Designing a nanobody against ribosomal protein eS24

The target is small ribosomal subunit protein eS24 from Sulfolobaceae.

Target sequence: MSQAQQIKVSDKAEALVENLKENKVIGRKEIKIKVYHIGSPTPSRADIRKAISSFIGAKEDLVVIRKINTGYGAGISEATIHVYSEKDVLSKFEPAHLVNRGNKAKTQGEASG

Starting nanobody, numbered sequentially along its chain: EVKLVESGGGLVQPGGSLRLSCAASGFNIIFATMAWYRQTPGKQRDLVADIDIYGNTNYGDSVKGRFTISRDNTKNTVYLQMNSLKPEDTAVYYCTADAIGLPTPDGTGKSWGQGTQVTVSS

Folding the sequences together gives this model.
């Protein structure tokens, strides 16, 4: 049916796209991934955002990690990700705490624009 | 950089077949609606076929039953199988990608390839 594609999140973690949805009316893509990190901690929001952004070809600041749930056995996680067409749209639909979460840890000091 | 490169065009006799390919780079096609358009000189670009992120396909009326759009996600490539070709199918064929979040120079989220010529002539 659909073909699975592996995404390298870190040296010890790989992800597969589990589900995709688009809302073209508001300009949002919704992505669920399953992250396999056996023997390693759950990857950070910043690591997942960077990997997904590179994989889909989107700018990191248009990507929001909604949640990360670590499943049974602590080596498999599921992440829910939203991707927006524009920053203004992202700001309207995402709570500020989710937008700001993880930015200080992994987002480098790129100029605010 | 988002890039689409079409290939597989050429000269073919009526009733013949061609398979067009569209190799994508800079993004993954599973996140995009991929489409083929065609244009004859002096006319607007017409939709030939598209395939959305869910795998649903649509075809222009003049090509239904003769053309098939498909994709190979492992090769990041989209195809157009063209059977039972007619002189009316002569055109430049363009591959497009349309996706939320796709960085394009014009900001529309829609990218176009350079086109490949298909000529159907006896």

All structures and outcomes here are computed predictions, and real binding may differ.

What happens with I30F/P103A? The nanobody's I30, in CDR1, brushes target Q5, V17, L20 and F55, while P103, in CDR3, grazes target G57.

Result: Predicted affinity is higher, and both swaps are kept. F30 rests against target Q5, V17 and L20, and A103 forms a backbone hydrogen bond with target G57. The ring probably reaches farther across this largely hydrophobic patch, and alanine has the backbone NH that proline lacks. Either could explain the gain.

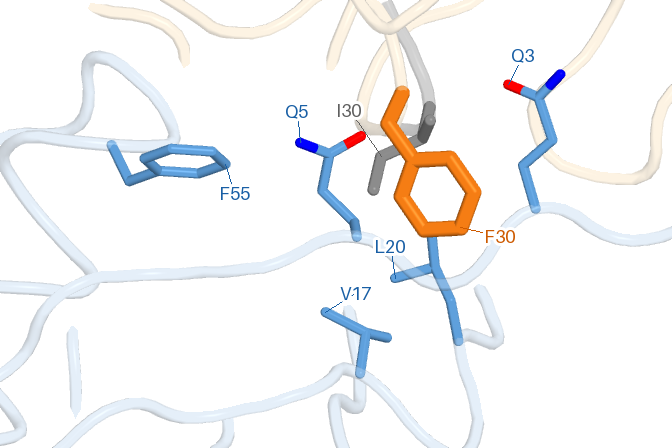
I30F near target Q5, V17, L20 and F55, with the old side chain gray, the new one orange and target residues blue. Each close-up shows one of several predicted models, with close polar atoms joined by dashes; the text follows the consensus of the predictions, so the two can differ.

How does this new design take two positive charges, I53K/L102R? I53 in CDR2 lies against target L20, K21 and E22, and L102 in CDR3 against target G57.

Result: The mutant scores far below the best design so far and cannot be placed reliably. Lost hydrophobic contact or repulsion from target K21 may contribute.

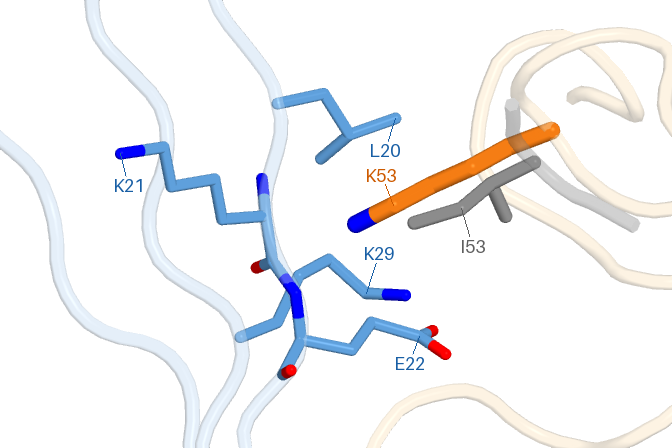
I53K, laid onto the earlier design's pose, beside target L20, K21, E22 and K29.

What about small polar side chains, N28T/L102S? N28 in CDR1 contacts target Q5 and F55, sharing a backbone hydrogen bond with the latter, and L102 covers target G57.

Result: Predicted affinity is much lower, with no clear binding arrangement. Branched threonine might distort CDR1, or serine might offer too little surface to replace leucine.

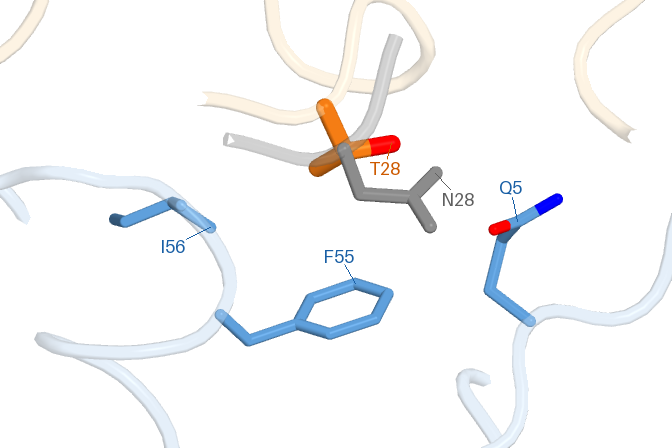
N28T with target Q5, F55 and I56.

What does added bulk do in F31W/G101H? F31 in CDR1 sits among target V17, L20, I31, F55 and I56, and its backbone bonds to target K29. G101 in CDR3 lightly meets target residues including G57, A58 and V83.

Result: The pair is predicted to be very damaging, leaving the nanobody's position uncertain. One or both rings may be too large for the space.

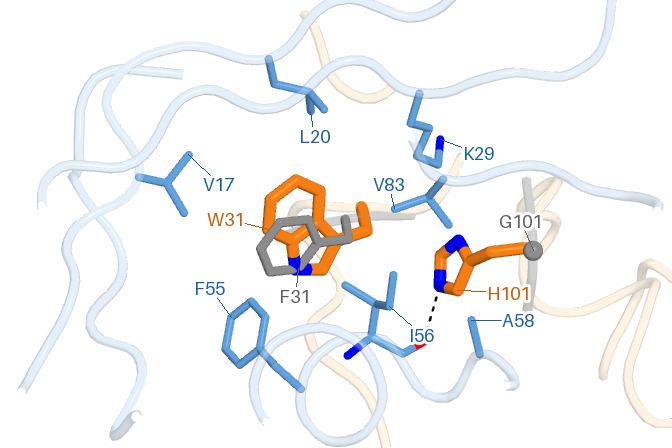
F31W/G101H among target V17, L20, K29, F55, I56, A58 and V83.

How does F30H/G101L fare? F30 leans on target Q5, V17 and L20, while G101 skims the target's 57–59 loop and residues 83–85.

Result: It scores far below the best design so far, and no dependable complex emerges. Both mutants that enlarge G101 lose their placement, which suggests crowding, although polar histidine may also suit target V17 and L20 poorly.

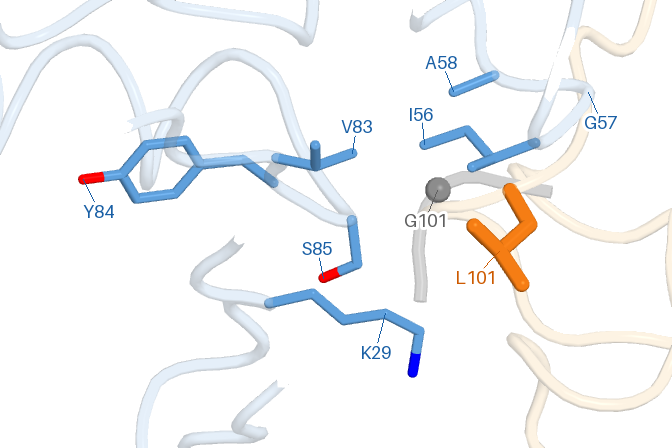
G101L near target G57, A58, V83, Y84 and S85.

Does trimming CDR3 with A103G/D106S matter? A103 shares a backbone hydrogen bond with target G57, and D106 has no lasting contact with the target.

Result: Predicted affinity is lower. G103 keeps the bond and S106 still has no steady partner, so the contacts do not explain the drop. A floppier loop is one possibility.

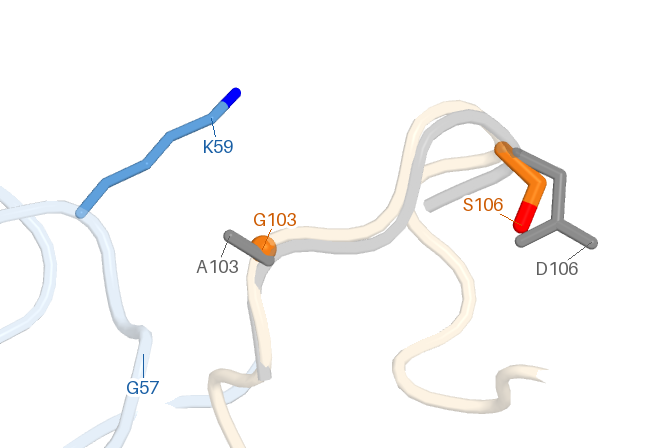
A103G/D106S with target G57 and K59.

What follows from F30V/L102Q? These swaps replace the ring lying on target Q5, V17 and L20 and the leucine on target G57.

Result: The predicted damage is large. V30 only grazes target M1 and L20, while Q102 hydrogen-bonds to the backbone of target I56. Valine is probably too short for its patch, and the new bond may not repay the lost hydrophobic contact.

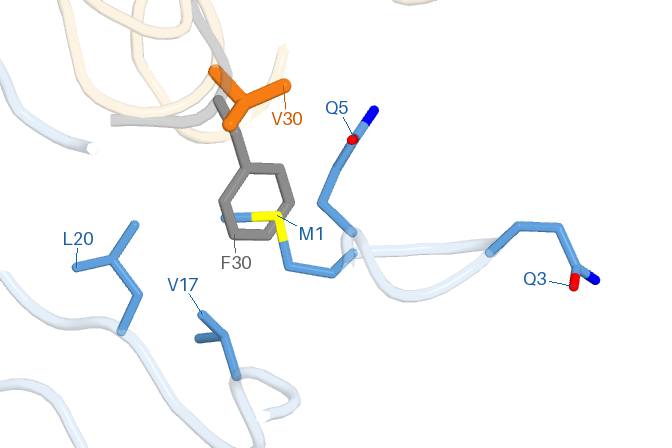
F30V beside target M1, Q5, V17 and L20.

How does the single swap I100F compare? I100 in CDR3 nestles among target E22, G27, R28, K29, Y84 and S85.

Result: Predicted affinity is much lower. F100 keeps these neighbours except Y84, and binder F31 loses target V17, though G101 gains a backbone bond with target K59. The site seems to fit a branched aliphatic chain better than a broad ring.

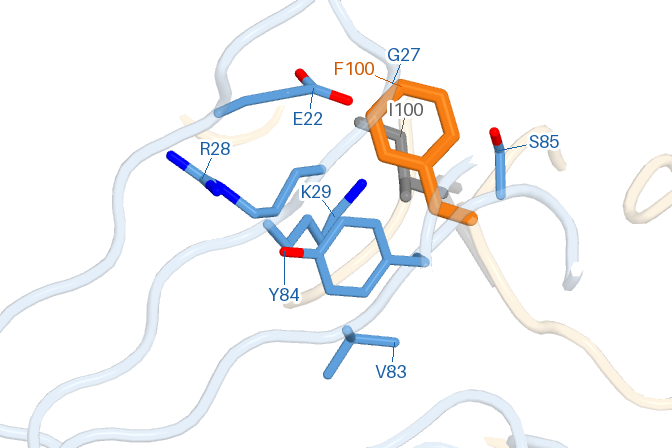
I100F among target E22, G27, R28, K29, Y84 and S85.

What is the effect of I53N/L102A? I53 lies along the target strand at L20, K21 and E22, and L102 rests on target G57.

Result: The mutant scores far below the best design so far, without a trustworthy placement. As with I53K/L102R, two large hydrophobic side chains are gone. No charge is added this time, so lost nonpolar contact is a plausible shared cause.

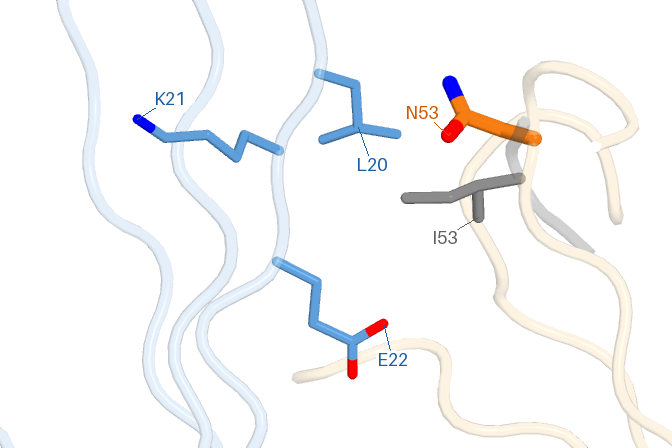
I53N beside target L20, K21 and E22.

Does F27M make a difference? F27 in CDR1 makes only glancing contact with target F55, I56 and G57.

Result: The swap is predicted to be advantageous and is carried forward. M27 touches the same residues just as lightly. Elsewhere, G101 gains a backbone bond with target K59, and F30 loses its hold on target V17. Flexible methionine may let the loops settle differently, but its own contacts do not explain the gain.

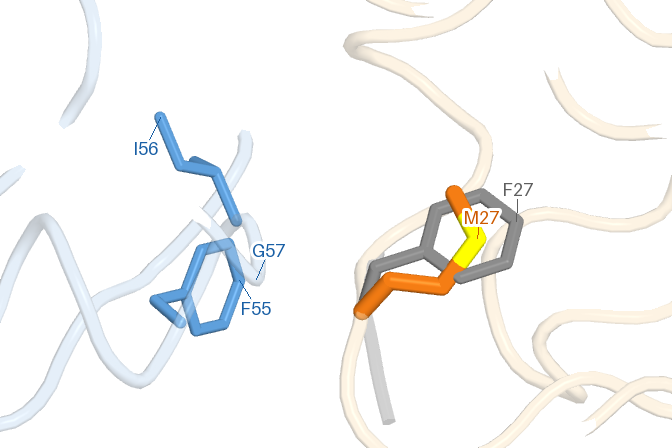
F27M next to target F55, I56 and G57.

What if M27G removes that side chain altogether? In the best design so far, M27 just brushes target F55, I56 and G57.

Result: Predicted affinity is much lower. The glycine still skims those residues, along with target S54. With so little change at the interface, methionine's role may be to support the shape of CDR1.

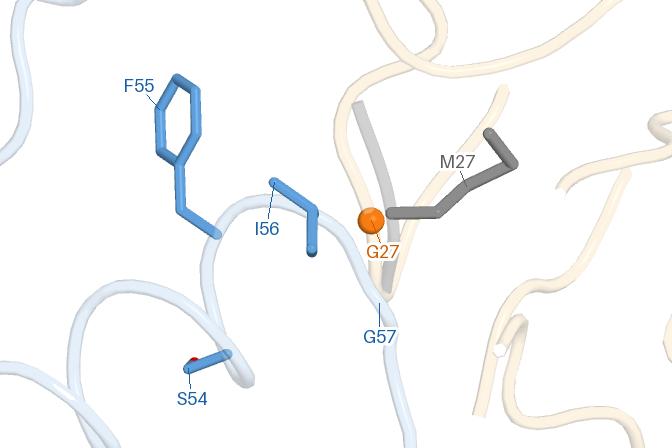
M27G with target S54, F55, I56 and G57.

How does I100F/G101S do with M27 in place? I100 contacts target E22, G27, R28, K29, Y84 and S85, and G101 shares a backbone bond with target K59.

Result: It scores far below the best design so far. Both positions keep those contacts, but binder F31 again loses target V17. Since I100F was damaging alone, the ring is the likelier cause, perhaps by shifting how the nanobody sits.

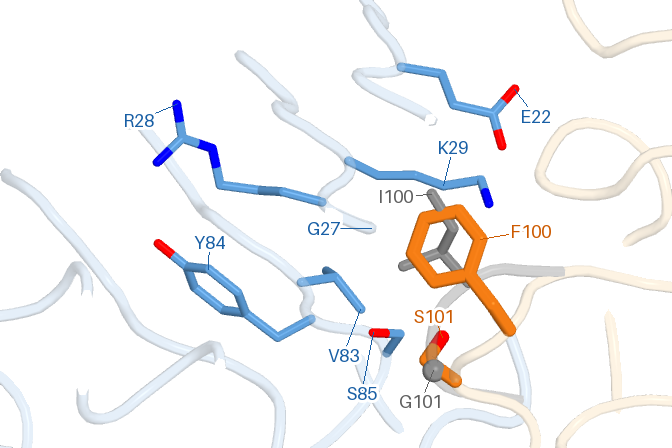
I100F/G101S among target E22, G27, R28, K29, Y84 and S85.

What does a hydroxyl group bring in M27S? The methionine it replaces sits loosely beside target F55, I56 and G57.

Result: The swap is predicted to be highly damaging. S27 hydrogen-bonds to the backbone of target I56, F30 regains target V17, and F31 trades that valine for contact with target K29. G101 and A103 both lose their links to target K59. Like glycine, serine may be too small to support the loop.

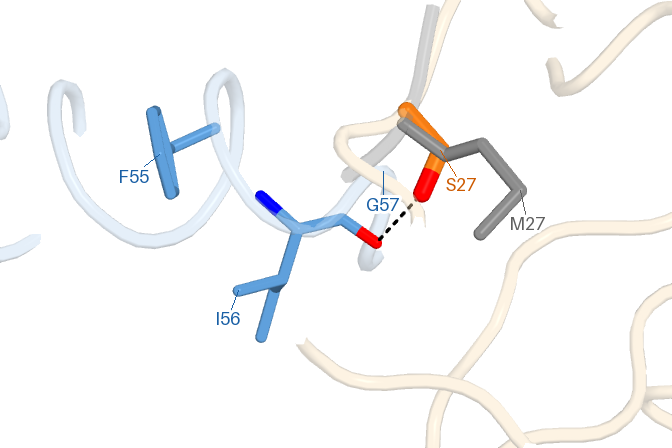
M27S beside target F55, I56 and G57.

What happens when F31A/A99G shrinks two side chains? F31 contacts target V17, L20, I31, F55 and I56 and bonds through its backbone to target K29, which A99 in CDR3 grazes.

Result: The mutant scores above the best design so far and replaces it. A31 keeps the bond and still meets target F55 and I56, while G99 brushes target E22 and K29. I100 gains a backbone hydrogen bond to target E22 and contact with target K24, and A103 reaches target A58. Meanwhile, F30 loses target L20, and G101 its bond to target K59. The smaller residues may let CDR3 seat more closely, though neither swap can be credited alone.

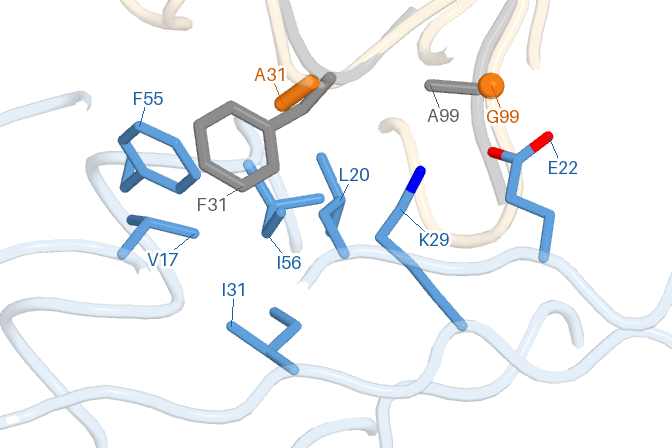
F31A/A99G near target V17, L20, E22, K29, I31, F55 and I56.

How does this design respond to M27W? M27 now lightly touches target S54, F55, I56 and G57.

Result: Predicted affinity is much lower. W27 presses on target I56 and G57, binder V2 reaches target G57, and F30 recovers target V17 and L20. However, A31 loses target F55, and I100 loses its bond to target E22 and its contact with target K24. The large ring may tilt the nanobody away from more valuable interactions.

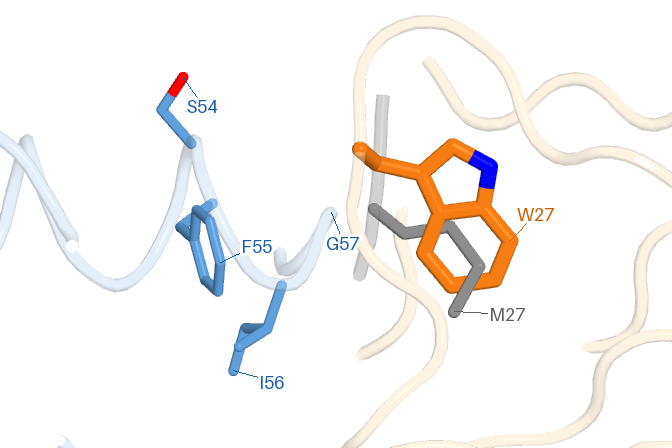
M27W with target S54, F55, I56 and G57.

What about F30L/I100T? F30 rests on target Q5. I100 contacts target E22, K24, G27, R28, K29, Y84 and S85, with a backbone bond to that glutamate.

Result: The mutant scores below the best design so far. L30 keeps target Q5, while T100 adds a hydrogen bond to target E22 but loses target K24 and Y84. The bond may not make up for isoleucine's nonpolar surface, though F30L could also contribute.

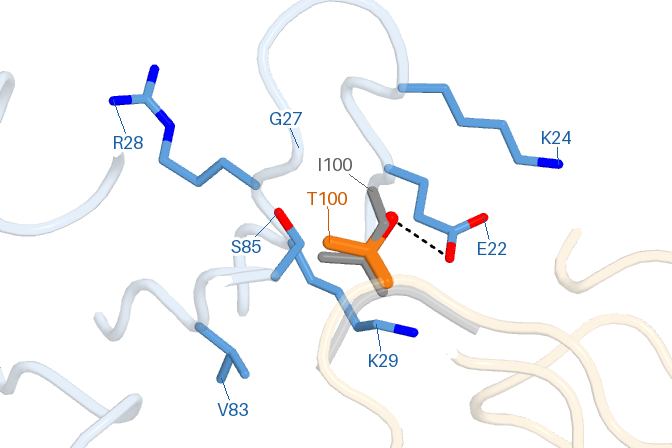
I100T among target E22, K24, G27, R28, K29 and S85.

The best design overall carries F27M/I30F/F31A/A99G/P103A, with a confidently modelled interface and much higher predicted affinity than the start.

Its sequence is: EVKLVESGGGLVQPGGSLRLSCAASGMNIFAATMAWYRQTPGKQRDLVADIDIYGNTNYGDSVKGRFTISRDNTKNTVYLQMNSLKPEDTAVYYCTADGIGLATPDGTGKSWGQGTQVTVSS

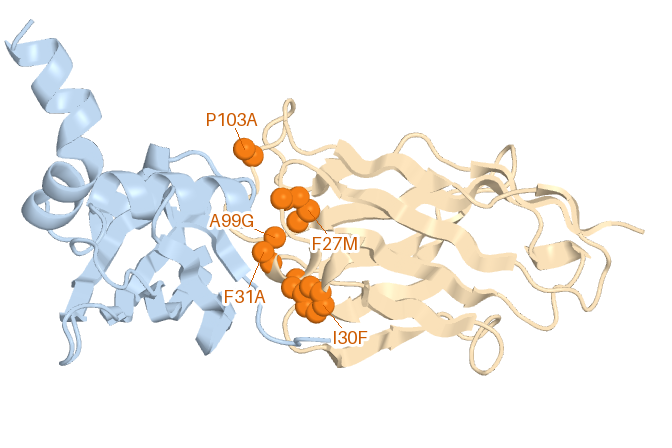
The final complex, with the target pale blue, the nanobody pale orange and side chains that differ from the start as orange spheres.

The predictions favor a binder that spans the target's 20–29 stretch and the helix end and loop at 55–58. In CDR3, they prefer isoleucine at 100, reaching from target E22 to Y84, and alanine at 103, whose backbone bonds to target G57. In CDR2, I53 and Y54 lie along target residues 20–22, with Y54 bonding to the backbone of target E22. Hydrophobic I53 and L102, tiny G101, and N28 with its backbone bond to target F55 all appear worth keeping, although the evidence comes from paired swaps.

In CDR1, the predictions favor flexible, medium-sized methionine at 27, phenylalanine at 30 against target Q5, and alanine at 31 against target F55 and I56, paired with glycine at 99 in CDR3. They disfavor very small or very bulky residues at 27, phenylalanine at 100, and giving up nonpolar side chains for an extra hydrogen bond.